The target was ribonuclease VapC from Chloroflexota.

Target sequence: MPRAVLDTNVLVSALISPGGASARLLLELRAGAFELILSPLLLAELREVLGRDKFRRYVTEAEADAYVDLIRREGVVRADPPPSPEPMSVDPDDEYLIDLAREAGADALVTGDAHLLDLRAIIPVLTPADFLEVLADG

Starting binder sequence: GRFTDEEADEIMEEMEGFLILVRDEDEDLADAVEGALRDLREAFPNTDDADEIDEIVREIRSQFVSFLLNNLLRPR

This is the structural model for those sequences.
């Protein structure tokens, strides 16, 4: 069973864009097709992002809180790793995701972020659509 | 106000995405989304009341959020 870290924006997109690959990944998670790796920092970022006013057109605050709590229950929460002494990305938000994926031994870091995808020769970074293809082949 | 053609296309694409995701998962929700698509197709050329469009869309979005929360809690 593949183990994956999903970028915060992938988790947000799954809630607000039902026609996309990210929402389909939530159905695969429910089906037990992969193990979702989380951390306190990732969950805190998800809650912070969904708390912004622009998301009220998609979800209430109560629905956003329920979604974050559900993601926490459906995933495996690992401790936040110490910062890498040799960061691979200039964006601190990207670097902690890389560190988490490495420390957890994740098979994939799933993101639509071009900066992270540029590192795919070095770390197993996939788009949501590519990860769905991996799950379909398994 | 009125919706531009581009805004209307974006809303229709969103609702079609809902239908694709749920059509094999929840028959009642799929039926509601199909009804909303019909209502939106009739409303866009015939109404200048943005509140009517917003009400249709908000109702479906609310049902989708409930679908996600309920289906992530229940194994299939």

All structures and binding changes were computed by a structure prediction model, and none was measured.

The first variant had histidine in place of the binder's Phe64 and isoleucine in place of Leu68, both in helix 3. In a word, predicted binding was better. Phe64 had packed against target Leu15 and Pro18, whereas histidine lay along Ile16, Ser17 and Pro18 and hydrogen-bonded to the Ala14 backbone. A polar ring plausibly suited this exposed main chain. Ile68 kept the contacts with target Leu15 and Leu26 and added Tyr67. Both edits entered the template, the best design so far.

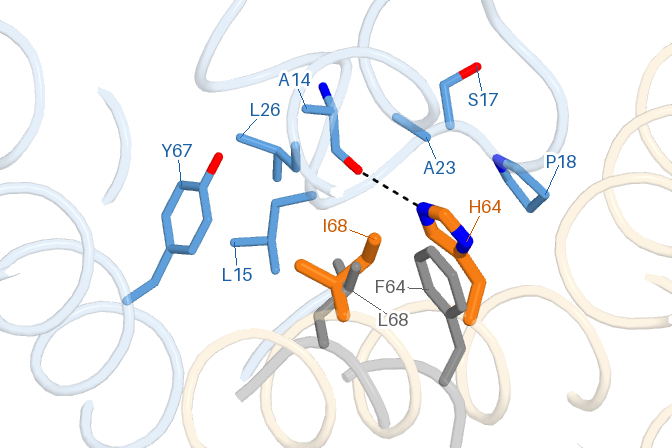
Histidine in place of Phe64 and isoleucine in place of Leu68 near target Ala14, Leu15 and Tyr67, with old side chains gray, new ones orange and target residues blue. Each close-up shows one of several predicted models, with close polar atoms joined by dashes; only those that persist from model to model count as bonds in the text.

Variant 2 put tyrosine in place of Glu14 and phenylalanine in place of Gly17 in helix 1, with arginine in place of Leu72 and histidine in place of Arg76 near the C-terminus. The modelled complex seemed far more loosely bound, and the template stood. No reliable pose emerged. Possible causes included crowding at target Gly19, beside Gly17, and placing a charge where Leu72 had met target Tyr67 and Leu70.

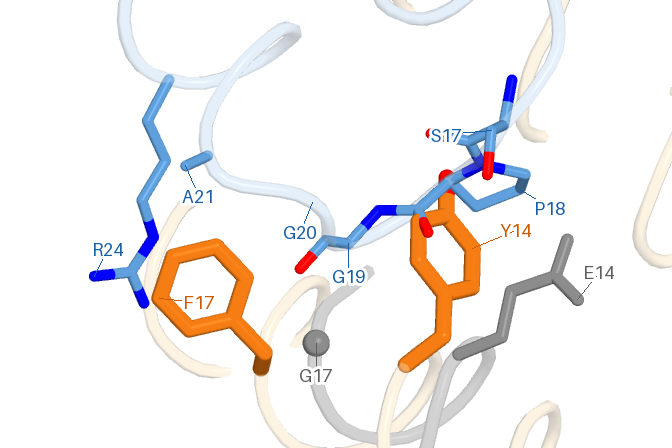
Tyrosine in place of Glu14 and phenylalanine in place of Gly17, laid onto the template's pose near target Pro18 and Gly19.

Variant 3 had arginine in place of His64 and serine in place of the terminal Arg76. Relative to the template, predicted binding deteriorated sharply, and neither edit was kept. The binder could not be placed with confidence. The edits removed both the ring bonded to target Ala14 and the charge paired with target Glu74, and either might have mattered.

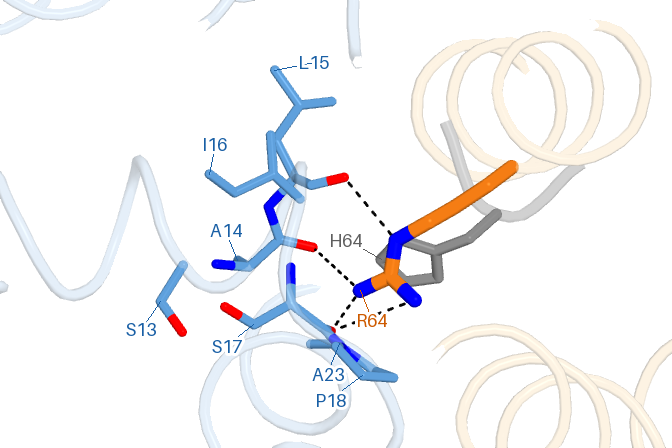
Arginine in place of His64, near target Ala14, Ser17 and Pro18.

Variant 4 carried phenylalanine in place of Val65 and tyrosine in place of both Asn71 and Arg74, in helix 3 and the tail. It was a predicted loss for binding and was dropped. Phe65 retained valine's contacts with target Leu15 and Val59 and added Tyr58 and Glu63, while both tyrosines made backbone hydrogen bonds to target Arg30. However, binder Glu25 lost its salt bridge to Arg30, and Ile68 left target Tyr67, suggesting that the added bulk disturbed neighboring contacts.

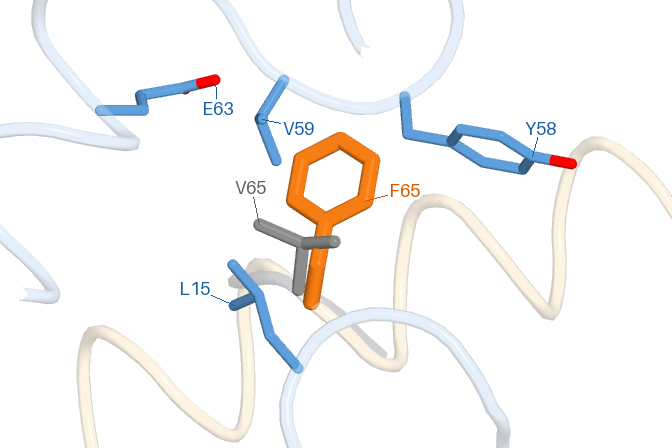
Phenylalanine in place of Val65, near target Leu15, Tyr58, Val59 and Glu63.

Variant 5 combined threonine in place of Gly17, valine in place of Phe67, methionine in place of Ile68 and alanine in place of Arg74. The prediction was, in short, much worse, leaving the template unchanged. No dependable complex was obtained. Valine may have been too short to reach target Leu27 as Phe67 had, or threonine too bulky beside target Gly19.

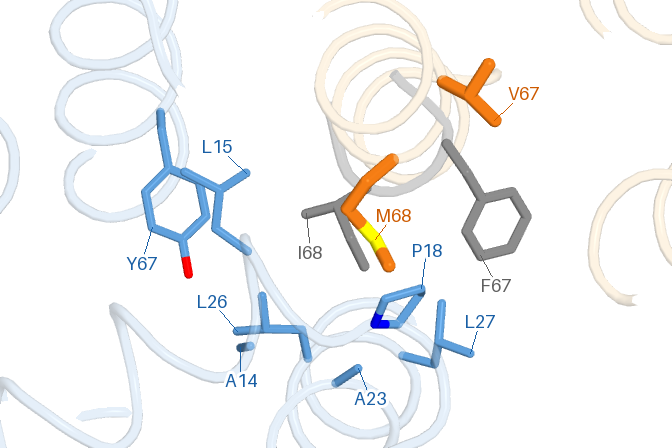
Methionine in place of Ile68 and valine in place of Phe67, near target Leu15, Leu26 and Leu27.

Variant 6 had methionine in place of Leu21 in helix 1, glutamate in place of Asn71 and lysine in place of Arg74. The modelled complex seemed more tightly bound and became the template. Methionine covered target Ala23, Arg24 and Leu27, as leucine had. Glu71 only grazed target Arg30, giving up asparagine's hydrogen bond, but Lys74 no longer held a positive charge near that arginine, and binder Leu72 now packed against it. Reduced repulsion may have helped.

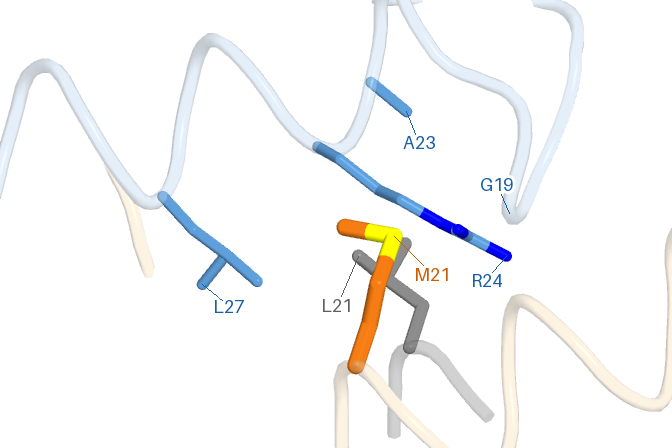
Methionine in place of Leu21, near target Ala23, Arg24 and Leu27.

Variant 7 put isoleucine in place of Phe18, tyrosine in place of Leu69 and asparagine in place of Glu71. Predicted binding fell far below that of the template, which was retained. No pose was trustworthy. Earlier templates had accommodated Asn71, so likelier causes were removing the ring against target Pro18 or forcing one in beside target Glu63 and Tyr67.

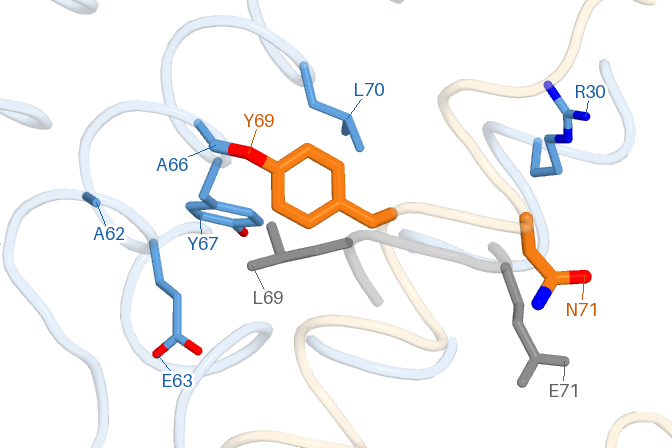
Tyrosine in place of Leu69 and asparagine in place of Glu71, near target Arg30, Glu63 and Tyr67.

Variant 8 had alanine in place of Gly17 and, in helix 3, leucine in place of Ile60 and alanine in place of Leu73. It amounted to a predicted gain and replaced the template. Ala17 rested on target Gly19, which glycine had only brushed, and may also have steadied helix 1. Ala73 gave up target Tyr67, kept Leu70 and made a backbone hydrogen bond to target Arg73. Position 60 had no consistent target contact before or after.

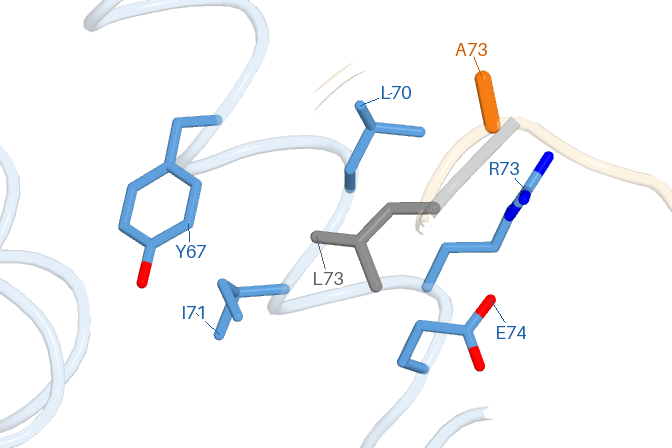
Alanine in place of Leu73, near target Tyr67, Leu70 and Arg73.

Variant 9 carried serine in place of Ala17, asparagine in place of His64 and isoleucine in place of Leu69. In a word, predicted binding was worse, and the edits were discarded. Ser17 and Ile69 kept their predecessors' partners. Asn64 hydrogen-bonded to the backbone of target Ala14, Leu15 and Gly19 but lost the packing on Ser17, and binder Ile68 slipped off target Leu26. Extra hydrogen bonds perhaps could not replace the ring's fit.

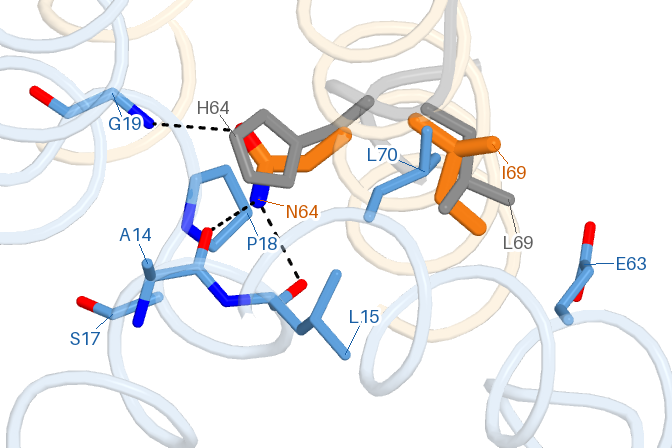
Asparagine in place of His64 and isoleucine in place of Leu69, near target Ala14, Pro18 and Glu63.

Variant 10 had tyrosine in place of Arg61, methionine in place of His64, tryptophan in place of Val65 and serine in place of Arg76. The complex was predicted to be much more loosely bound, so the template stayed. Its arrangement remained uncertain. Methionine could not reproduce histidine's bond to target Ala14, and tryptophan may have overfilled valine's site between target Leu15, Val59 and Glu63.

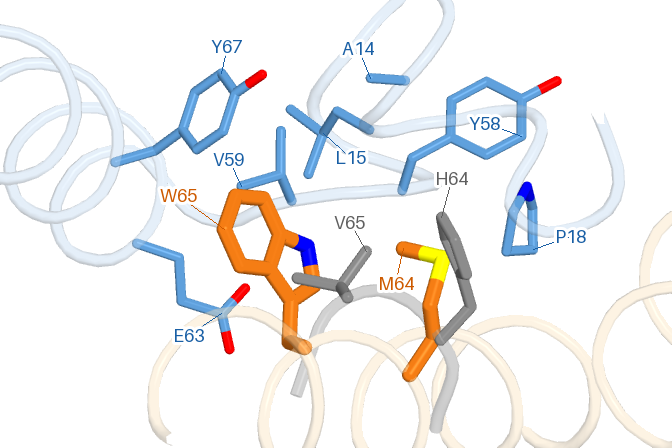
Tryptophan in place of Val65 and methionine in place of His64, near target Ala14, Leu15 and Val59.

Variant 11 combined threonine in place of Ala17, glutamine in place of Phe18, methionine in place of His64 and valine in place of Ile68. Against the template, computed binding deteriorated greatly, and nothing was carried forward. Again no convincing pose was found. Three edits altered residues facing the target's Pro18–Gly19 loop, and the fourth shortened a side chain against target Leu15, so no single cause could be assigned.

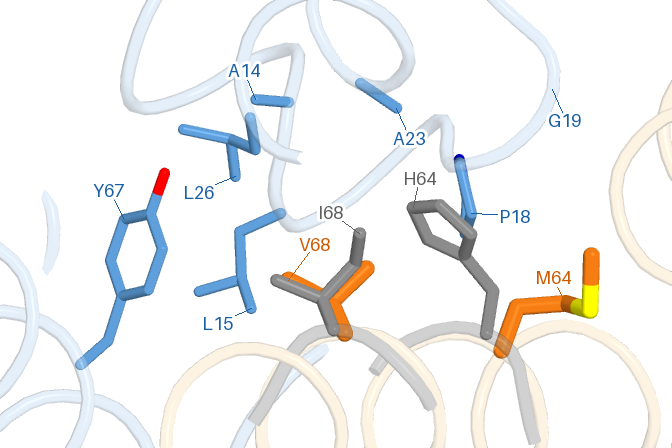
Valine in place of Ile68 and methionine in place of His64, near target Leu15, Pro18 and Leu26.

Variant 12 put tyrosine in place of Glu25 in helix 1, glutamate in place of Pro45 in helix 2, and isoleucine in place of both Arg61 and Leu69. This was a predicted gain for binding and gave a new template. Tyr25 packed on target Leu27, which glutamate had scarcely reached, and Ile61 added target Ile16 to arginine's partners, Pro18 and Tyr58. Both plausibly suited these nonpolar surfaces. Position 45 stayed clear of the target, and Ile69 kept target Glu63 but lost Tyr67. Binder Asp54 also gained a salt bridge to target Arg57.

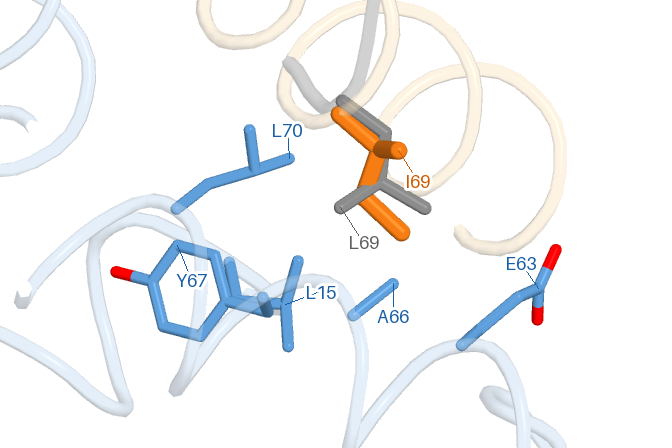
Isoleucine in place of Leu69, near target Glu63 and Tyr67.

Variant 13 had arginine in place of Glu13, histidine in place of Tyr25 and aspartate in place of Arg58 in helix 3. The prediction was, in short, neutral, and the template was kept. Binder Arg58 had packed on target Arg57 and Tyr58; aspartate stayed against the tyrosine and formed a salt bridge with the arginine. His25 largely withdrew from target Leu27, possibly offsetting this. Position 13 made no steady contact.

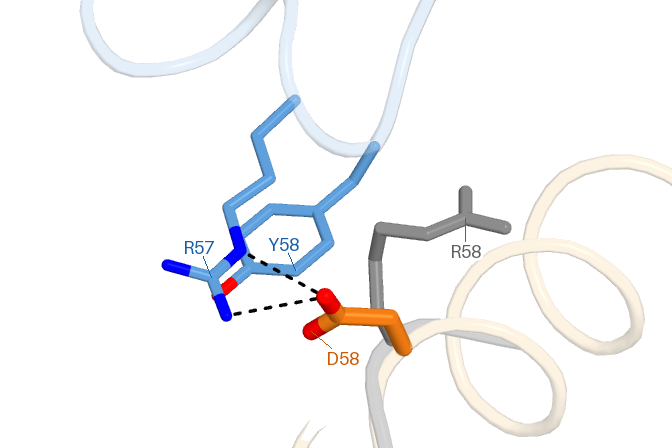
Aspartate in place of Arg58, near target Arg57 and Tyr58.

Variant 14 carried aspartate in place of Ile20 in helix 1 and tryptophan in place of Ile69. The modelled complex seemed much more loosely bound and was set aside. Asp20, like isoleucine, hardly touched target Arg24. Trp69 merely skimmed target Glu63, Ala66, Tyr67 and Leu70, while binder Ile61 and His64 lost target Ile16 and Leu15, respectively. The large ring may have pushed helix 3 away.

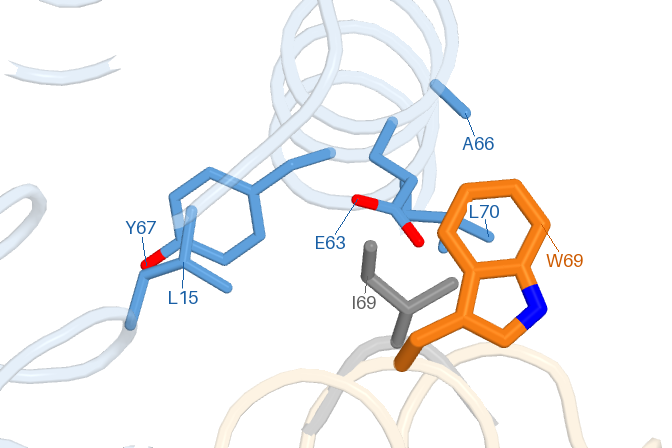
Tryptophan in place of Ile69, near target Glu63, Ala66, Tyr67 and Leu70.

Variant 15 had tyrosine in place of Phe3, in the N-terminal loop away from the target, and aspartate in place of Arg58. Predicted binding persisted essentially unchanged, as did the template. Asp58 again paired with target Arg57, but it left target Tyr58, and binder Asp54 lost its own bridge to Arg57. One ion pair apparently just replaced another.

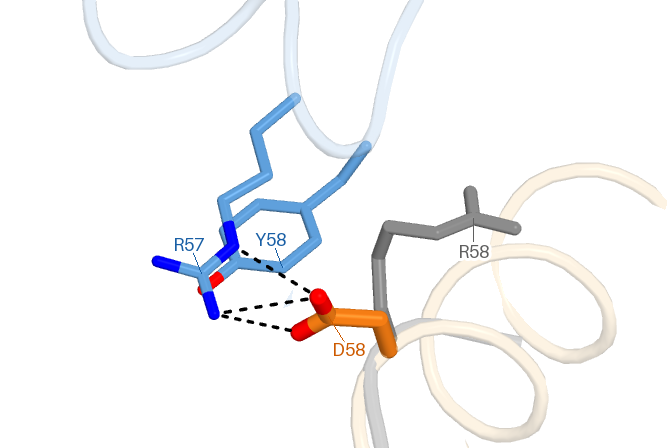
Aspartate in place of Arg58, beside target Arg57 and Tyr58.

Variant 16 put tyrosine in place of Arg58, methionine in place of Ile61, aspartate in place of His64 and glutamine in place of Ala73. It was a large predicted loss and was not adopted. Met61 and Gln73 preserved the earlier contacts, and the new tyrosine retained only target Arg57. Asp64 touched just Pro18, losing histidine's bond to target Ala14 and its packing on Leu15, Ile16 and Ser17. A carboxylate cannot donate a hydrogen bond to a backbone carbonyl, making this edit a likely contributor.

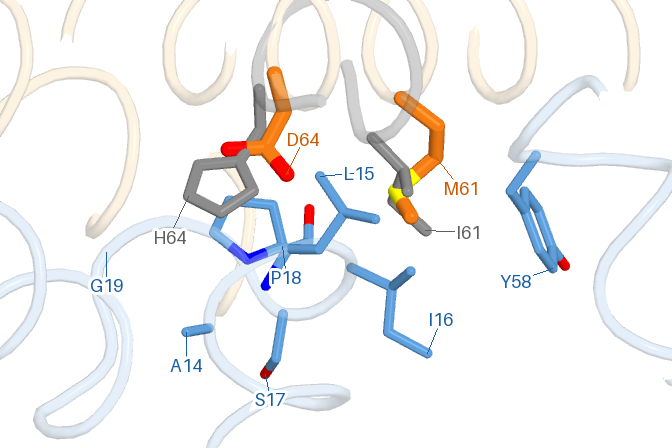
Aspartate in place of His64 and methionine in place of Ile61, near target Ala14, Ile16, Pro18 and Tyr58.

The best design was variant 12, which accumulated the edits of variants 1, 6, 8 and 12. Its interface was modelled confidently, and its predicted binding far exceeded that of the starting binder.

Final binder sequence: GRFTDEEADEIMEEMEAFLIMVRDYDEDLADAVEGALRDLREAFENTDDADEIDEIVRELISQHVSFIINELAKPR

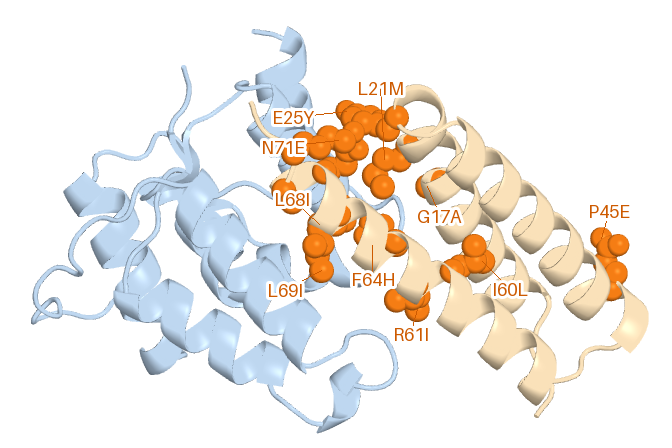
The final complex, with the target pale blue, the binder pale orange and side chains differing from the start as orange spheres.

Overall, the predictions favored close, mostly nonpolar packing from binder helices 1 and 3, although edits always came in groups and individual roles remained inferences. At the target's Ala14–Gly19 segment, they favored histidine at binder position 64, offering both a ring and a hydrogen bond, flanked by Ile61, Phe18 and a small Ala17. Moderate aliphatic side chains at binder positions 65, 68, 69 and 72 suited the surface spanning target Leu15, Glu63, Tyr67 and Leu70, while Met21, Tyr25 and Phe67 covered target Leu27. At the edges, the favored design paired Asp54 with target Arg57 and Arg76 with target Glu74, and a further acid at position 58 brought no evident benefit. The predictions argued against replacing His64, Phe18 or Arg76, enlarging position 17 beyond alanine, or placing aromatic rings at positions 65 and 69.